Engineer: The target is a DUF2384 domain-containing protein from Alphaproteobacteria, possibly just one domain of it: MFRAVVRLFALWELTDEQASLLVDLPLRTFRRWKAGDLGRIDRDGKARLSNLMGIHKALRVIFSEPARGYRWIKAPNEAFGGRSALEIMLGGELTDLMRVRRYLDAERGSW

The starting design is a 90-residue minibinder: SEEIRRMQSEFSRLRAKLARLMNKYRSNPKVRKLRKKLRKVNIENFKTVNAYGEGEISEEELKKALKKYRKKLEEYIREAKKIVEEEKRR

The predicted pose of the binder on its target:
């Protein structure tokens, strides 16, 4: 799961600093894990990875062209007060990821 | 625009009503079929709004699509109410 999420971060064109915020890891730890020296993923980390993959999968269900999902995540959005979904997630809390995931589920009728 | 915002708020209320109706009898085959139809129109609406935000369709085209979507939500609400009434008589 961690390697899949790192590939997703590359598709979203995130910096390592941004990526480390989303998974709640110190930057040095994130870089070490990205390089293959993966440590233990705790419950919070598993929940974060699950929500990030859920967001990706929801956008892949919605958009046959994946690039539309990558643009959507970074585009200003009135549902988020003019912030992008990525800007919401960069708040760094698990609940920020869950907010974006739940928005996509609600818009699809997947409640 | 203000009209589009009002319609989106209306859709939130209609979708919430539909969810409440369908959650009572989630295992009913007619409810399952209705939920599949709802997911399809919800996804198309999301894509239409995205296309507008990317400048691919006009505001007039968006308003037309949103009105069609509203009619579908109203139709599905009537269908859900019929299923609930049928279940109550059992």
């Amino acid at each position: 799961m961690f390697r899949a999420v790192v590939r997703l971060f590359a598709l979203w064109e995130l910096t390592d600093e941004q990526a480390s915020l989303l998974v709640d890891l110190p930057l040095r730890t994130f870089r070490r894990w990205k390089a293959g020296d993966l440590g233990r993923i705790d419950r919070d980390g598993k929940a974060r990875l699950s929500n990030l993959m859920g967001i990706h999968k929801a956008l892949r269900v919605i958009f046959s062209e994946p690039a539309r999902g990558y643009r959507w995540i970074k585009a200003p959005n009135e549902a988020f007060g003019g912030r992008s979904a990525l800007e919401i997630m960069l708040g760094g809390e698990l609940t920020d990821l869950m907010r974006v995931r739940r928005y996509l589920d609600a818009e699809r009728g997947s409640w | 625009s203000e009209e589009i915002r009002r319609m989106q708020s209306e859709f939130s209320r209609l979708r919430a009503k539909l969810a409440r109706l369908m959650n009572k009898y989630r295992s009913n085959p007619k409810v399952r079929k209705l939920r599949k139809k709802l997911r399809k129109v919800n996804i198309e609406n999301f894509k239409t709004v995205n296309a507008y935000g990317e400048g691919e369709i006009s505001e007039e085209e968006l308003k037309k699509a949103l009105k069609k979507y509203r009619k579908k939500l109203e139709e599905y609400i009537r269908e859900a109410k019929k299923i609930v009434e049928e279940e109550k008589r059992r």

How does it sit?

Analyst: All structures and binding changes here are computed, and none is confirmed by measurement. From the binder's first helix, Arg15 forms a salt bridge with target Glu107, while Ala19, Met22 and Asn23 lie against target Trp111.

On its second helix, Leu38 also touches that tryptophan, and Asn42 meets target Glu107 and Arg108. Binder Phe46 sits among target Ile62, Phe63, Trp72, Leu104 and Glu107. Binder Lys47 and Asn50 touch target Phe63, and Asn50 hydrogen-bonds to target Arg68. Binder Glu54 and Glu56 pair with that arginine, Glu54 also reaching target Arg71.

Engineer: What happens with A19F and N50M?

Analyst: Predicted binding is much weaker. The candidate has no reliable placement, so its contacts are unknown. Phenylalanine may crowd target Trp111 where alanine fits, and methionine cannot replace asparagine's hydrogen bond to target Arg68.

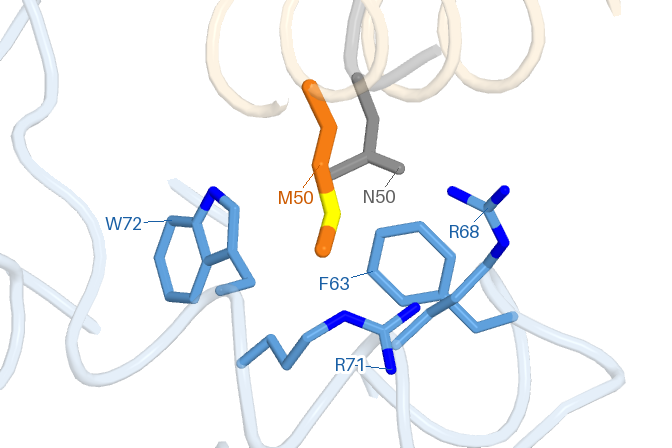
N50M beside target Phe63, Arg68, Arg71 and Trp72, with the old side chain gray, the new one orange and target residues blue. Each close-up shows one of several predicted models, with close polar atoms joined by dashes; the text counts only contacts that most of the models share.

Engineer: And F46Y with K47L, in the second helix?

Analyst: Again, predicted binding is far weaker, with no dependable pose. Tyrosine brings a hydroxyl into phenylalanine's largely nonpolar site, and branched leucine replaces the flexible lysine against target Phe63. Either could be responsible.

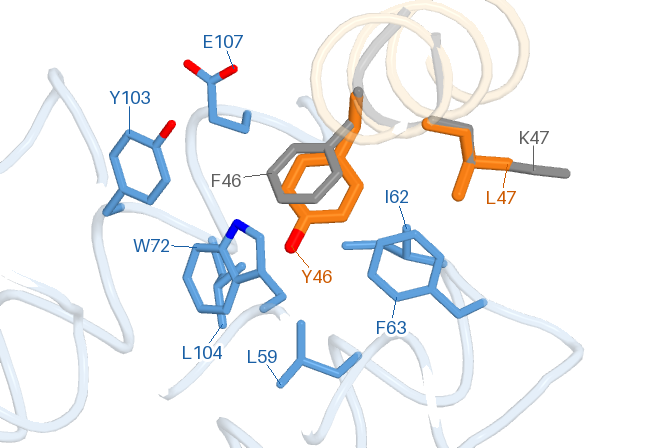
F46Y and K47L laid onto the earlier pose, near target Ile62, Phe63, Trp72 and Leu104.

Engineer: What about K47Q and N50F?

Analyst: Predicted binding is stronger, and this becomes the working design. Binder Gln47 keeps the contact with target Phe63 and adds a hydrogen bond to the backbone of target Ile62. Binder Phe50 trades asparagine's hydrogen bond for packing against target Phe63, Arg68, Arg71 and Trp72, whose rings and flat charged groups plausibly suit an aromatic neighbor. Binder Phe46 also gains target Tyr103, though binder Glu54 loses its bridge to Arg68. Both edits may contribute.

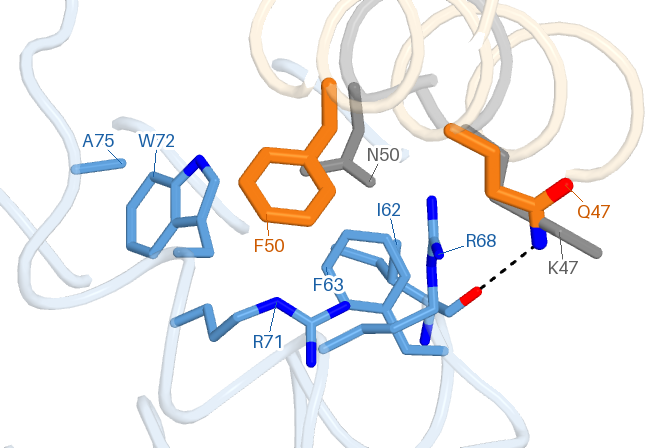
N50F and K47Q with target Ile62, Phe63, Arg68, Arg71 and Trp72.

Engineer: From there, how do R5W and F50L fare?

Analyst: They make predicted binding much weaker and leave the pose uncertain. Tryptophan cannot keep the salt bridge that Arg5, in the binder's first helix, makes with target Glu78. Leucine probably covers less of the target than the ring it replaces.

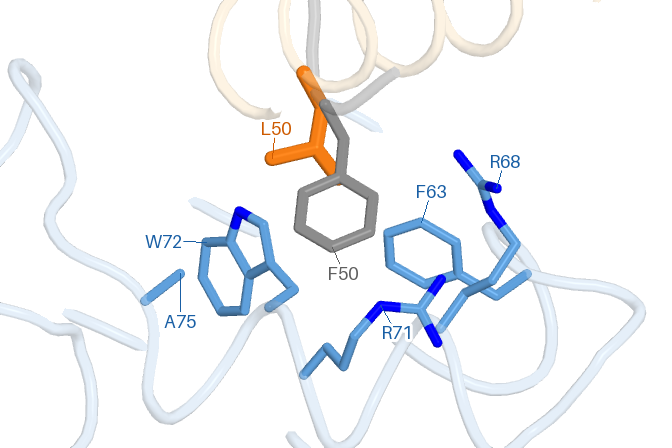
F50L among target Phe63, Arg68, Arg71 and Trp72.

Engineer: And R5E with F50Q?

Analyst: Far weaker predicted binding, also without a trustworthy placement. Glutamate could repel target Glu78, which arginine attracts, and glutamine gives up the aromatic packing around target Trp72.

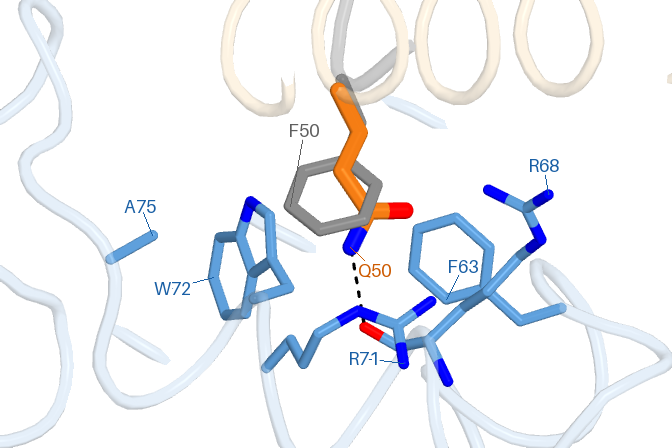
F50Q near target Phe63, Arg68, Arg71 and Trp72.

Engineer: What do Q8R in the first helix and L62A in the third do?

Analyst: They give stronger predicted binding, and both carry forward. Binder Gln8 only grazes target Glu78, whereas the longer arginine hydrogen-bonds to target Tyr103, which binder Phe46 stops touching. Binder position 62 has no lasting target contact with either side chain. The new bond is a plausible cause, but the edits are not separated.

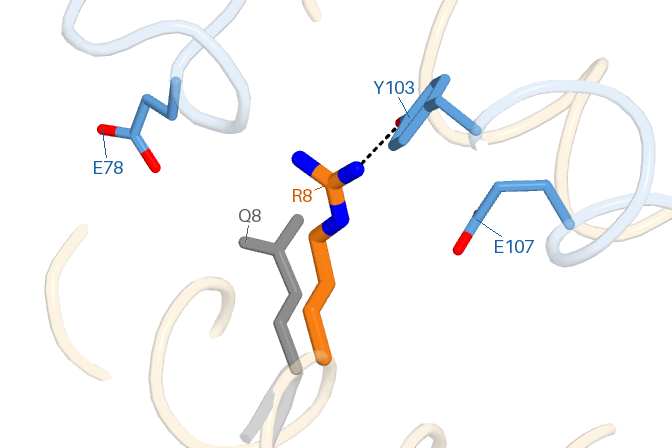
Q8R with target Glu78, Tyr103 and Glu107.

Engineer: What about S9A and N23K, both in the first helix?

Analyst: Predicted binding is essentially unchanged, so the working design stays. Binder Asn23 no longer touches the target consistently at this stage, and neither does its replacement. The same holds for serine and alanine at binder position 9.

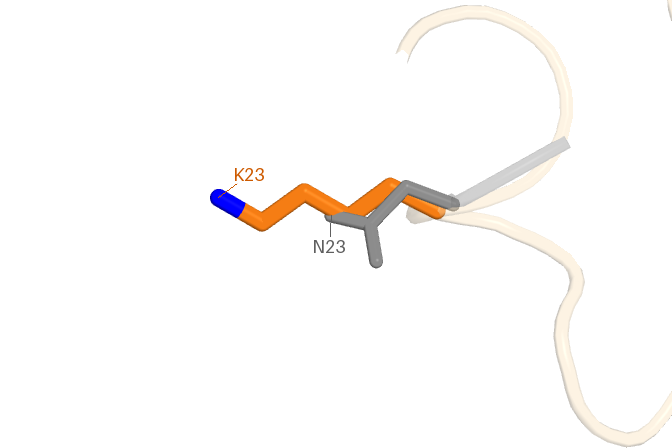
N23K, with no target residue close enough to draw.

Engineer: How about N42Q, F46S and F50W together?

Analyst: This candidate's predicted binding is much weaker. Binder Ser46 hydrogen-bonds to target Glu107 but abandons phenylalanine's packing with target Ile62, Phe63, Trp72 and Leu104. Binder Trp50 keeps the aromatic neighbors and reaches target Ala75, but loses both arginines. Binder Gln42 extends its contact from target Arg108 to Glu107 and Gly109, while binder Arg8 and Arg15 lose their hydrogen bond and salt bridge. The new contacts apparently cannot repay those losses.

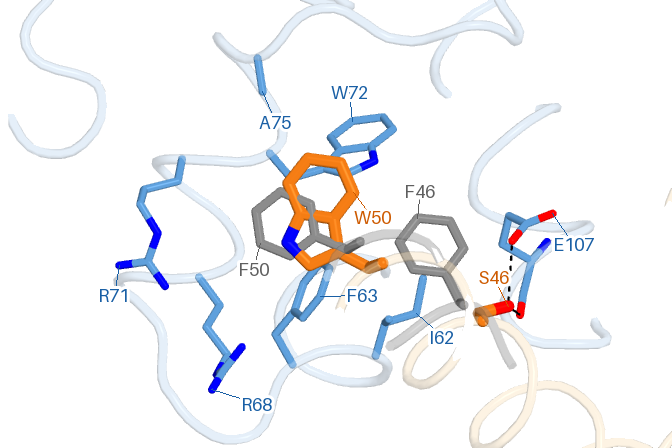
F46S and F50W with target Ile62, Phe63, Trp72, Ala75 and Glu107.

Engineer: And F46K with A51Q?

Analyst: Predicted binding comes out far weaker, and no convincing pose emerges. Binder Ala51 only brushes target Arg68, so the likelier problem is exchanging binder Phe46 for a charge in mostly hydrophobic surroundings.

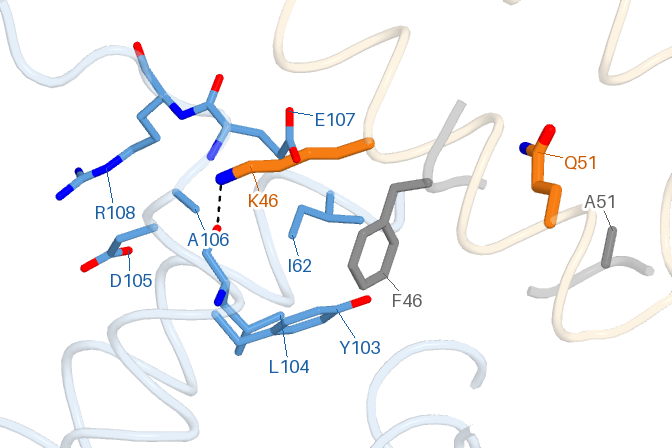
F46K and A51Q with target Ile62, Tyr103, Leu104 and Glu107.

Engineer: What follows from R15Y and R35K?

Analyst: Much weaker predicted binding, with the placement unresolved. Neutral tyrosine cannot preserve binder Arg15's salt bridge to target Glu107. Arg35, in the binder's second helix, rests against target Trp111 and hydrogen-bonds to its backbone, but what lysine does in this candidate is unknown.

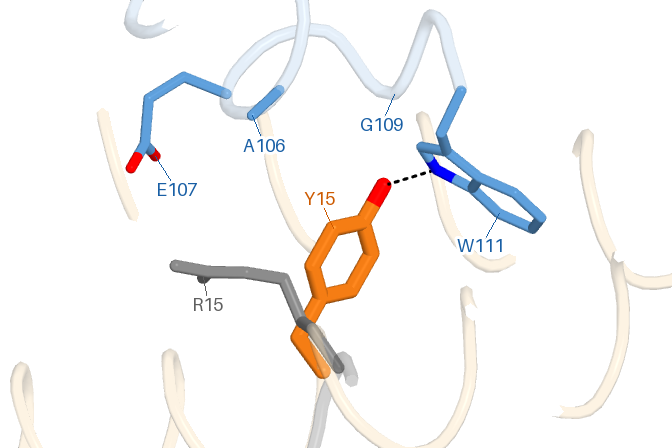
R15Y near target Ala106, Glu107, Gly109 and Trp111.

Engineer: How does A19S with F46Y compare?

Analyst: Its predicted binding is weaker. Binder Ser19 scarcely reaches target Trp111, where alanine packs. Binder Tyr46 hydrogen-bonds to target Trp72 and Tyr103 but loses target Ile62 and Leu104. Binder Arg8, Gln47 and Phe50 each lose a contact too, suggesting that accommodating the hydroxyl shifts the interface.

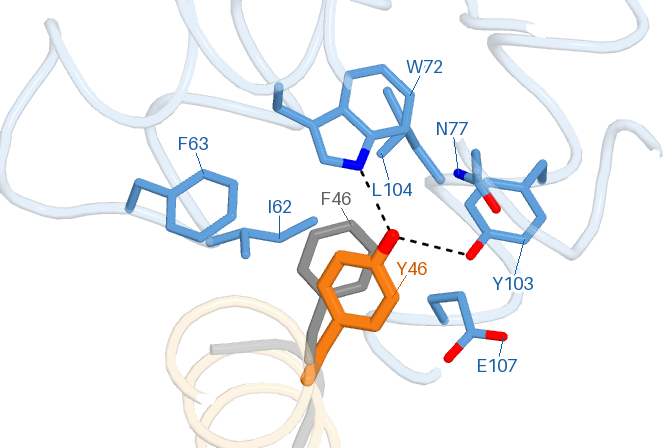
F46Y among target Ile62, Phe63, Trp72, Tyr103 and Leu104.

Engineer: What about N23K, R35K and E74L?

Analyst: Predicted binding stays about level, and the candidate is not kept. Binder Lys35 still touches target Trp111, but the hydrogen bonds from binder Arg35 and Arg26 to that residue's backbone disappear, seemingly at little cost. Binder positions 23 and 74, the latter in the third helix, make no persistent contact before or after.

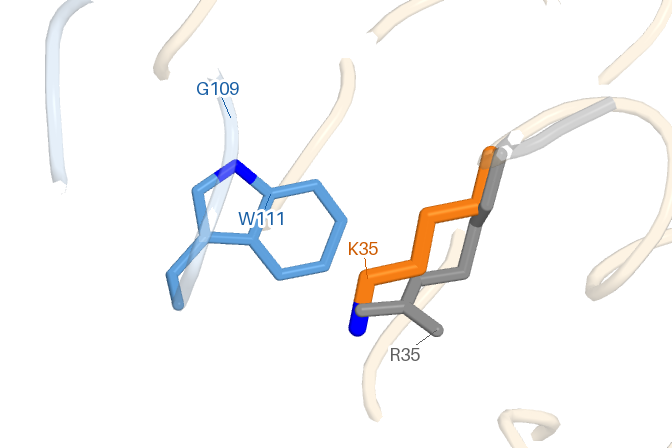
R35K beside target Gly109 and Trp111.

Engineer: And R35K with F50Y?

Analyst: Here predicted binding is far weaker, without a credible pose. Since the previous candidate tolerates R35K, suspicion falls on F50Y. Its hydroxyl may not fit where phenylalanine nestles between the target's rings and arginines.

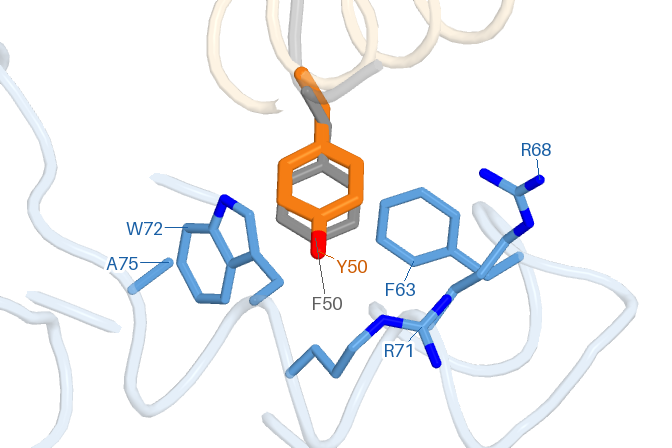
F50Y with target Phe63, Arg68, Arg71 and Trp72.

Engineer: What do R15Y and F46L give?

Analyst: Predicted binding is much weaker, and the binder cannot be placed reliably. The charge that pairs with target Glu107 is gone, and leucine, though hydrophobic, may fill phenylalanine's pocket poorly. Their effects cannot be separated.

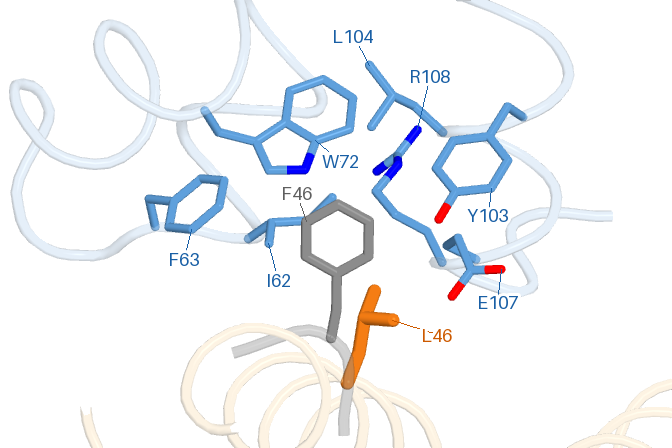
F46L among target Ile62, Phe63, Trp72, Leu104 and Glu107.

Engineer: How about R15K, M22V and F50W?

Analyst: Together they leave predicted binding far weaker, with no settled pose. Lysine has less reach than arginine toward target Glu107, valine has less than methionine toward target Trp111, and tryptophan may be too bulky beside target Trp72.

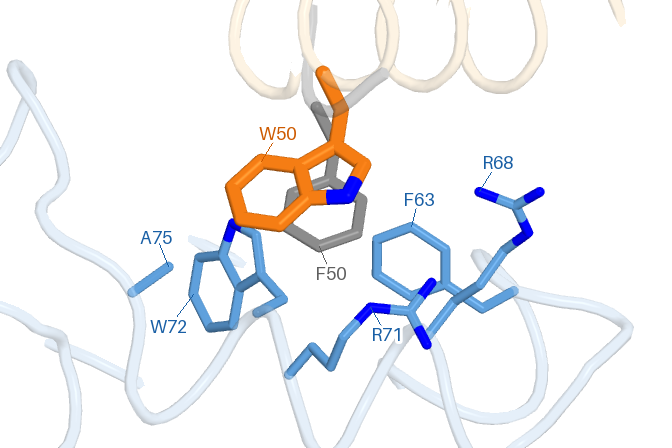
F50W near target Phe63, Arg68, Arg71 and Trp72.

Engineer: And N23K with R39Q?

Analyst: Predicted binding is stronger, so both join the working design. In the binder's second helix, Arg39 only skims target Arg108 and Gly109, whereas glutamine lies against Gly109 and hydrogen-bonds to its backbone. Binder Lys23 now rests on target Trp111, and binder Asn42 gains target Glu107. N23K appears in two earlier neutral candidates, which points toward R39Q or the combination. A neutral amide may suit this backbone better than a positive charge beside Arg108.

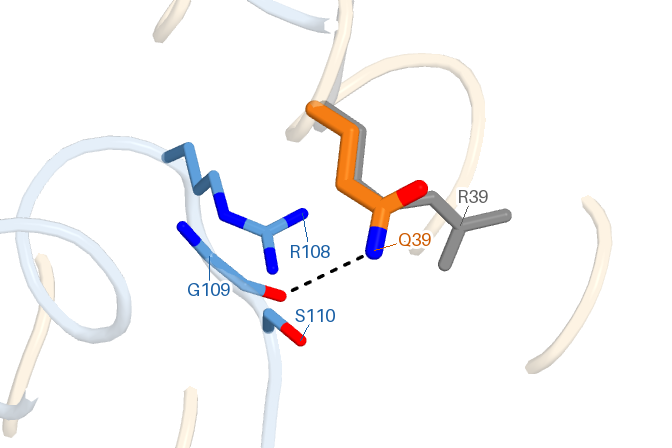
R39Q with target Arg108, Gly109 and Ser110.

Engineer: What happens with S9A, R35K and E74L?

Analyst: The result is stronger predicted binding, and all three are kept. Binder Lys35 preserves arginine's packing and backbone hydrogen bond with target Trp111, while binder positions 9 and 74 still lack a stable target contact. The contacts do not explain this gain.

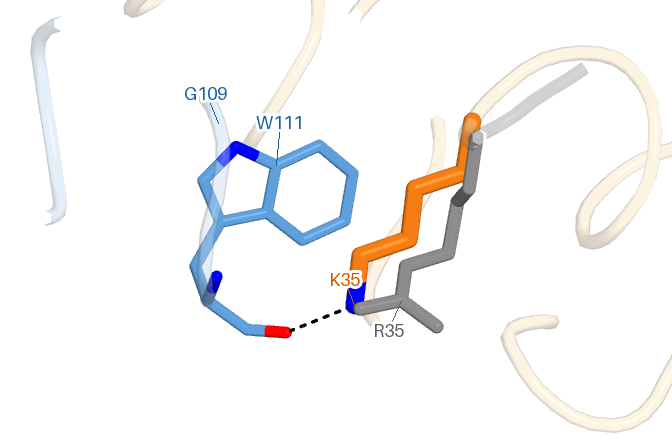
R35K next to target Gly109 and Trp111.

Engineer: Which design is best overall?

Analyst: That one, carrying Q8R, S9A, N23K, R35K, R39Q, K47Q, N50F, L62A and E74L. Its predicted binding is much stronger than the starting design's, and its interface is modelled with confidence.

Its sequence is: SEEIRRMRAEFSRLRAKLARLMKKYRSNPKVRKLKKKLQKVNIENFQTVFAYGEGEISEEEAKKALKKYRKKLLEYIREAKKIVEEEKRR

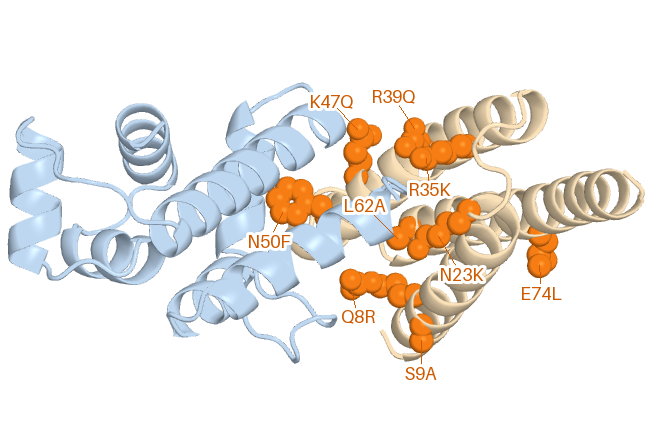
The final complex, with the target pale blue, the binder pale orange and side chains that differ from the start as orange spheres.

Engineer: So what does this target want from a binder?

Analyst: The predictions favor phenylalanine at binder positions 46 and 50, covering the patch around target Phe63 and Trp72. They favor amides at binder positions 39, 42 and 47 for hydrogen bonds to the target backbone, and binder Ala19, Met22, Lys23 and Lys35 around target Trp111.

Complementary charges complete the interface. Binder Arg15 pairs with target Glu107, and binder Arg5 and Arg8 with target Glu78, Arg8 now hydrogen-bonding to target Asn77. Binder Glu54 and Glu56 face the target's Arg68 and Arg71 patch.

The predictions argue against replacing binder Arg5 or Arg15, or exchanging either phenylalanine for something smaller, polar or larger, even tyrosine. Each such edit comes with others, so that advice rests on the recurring pattern.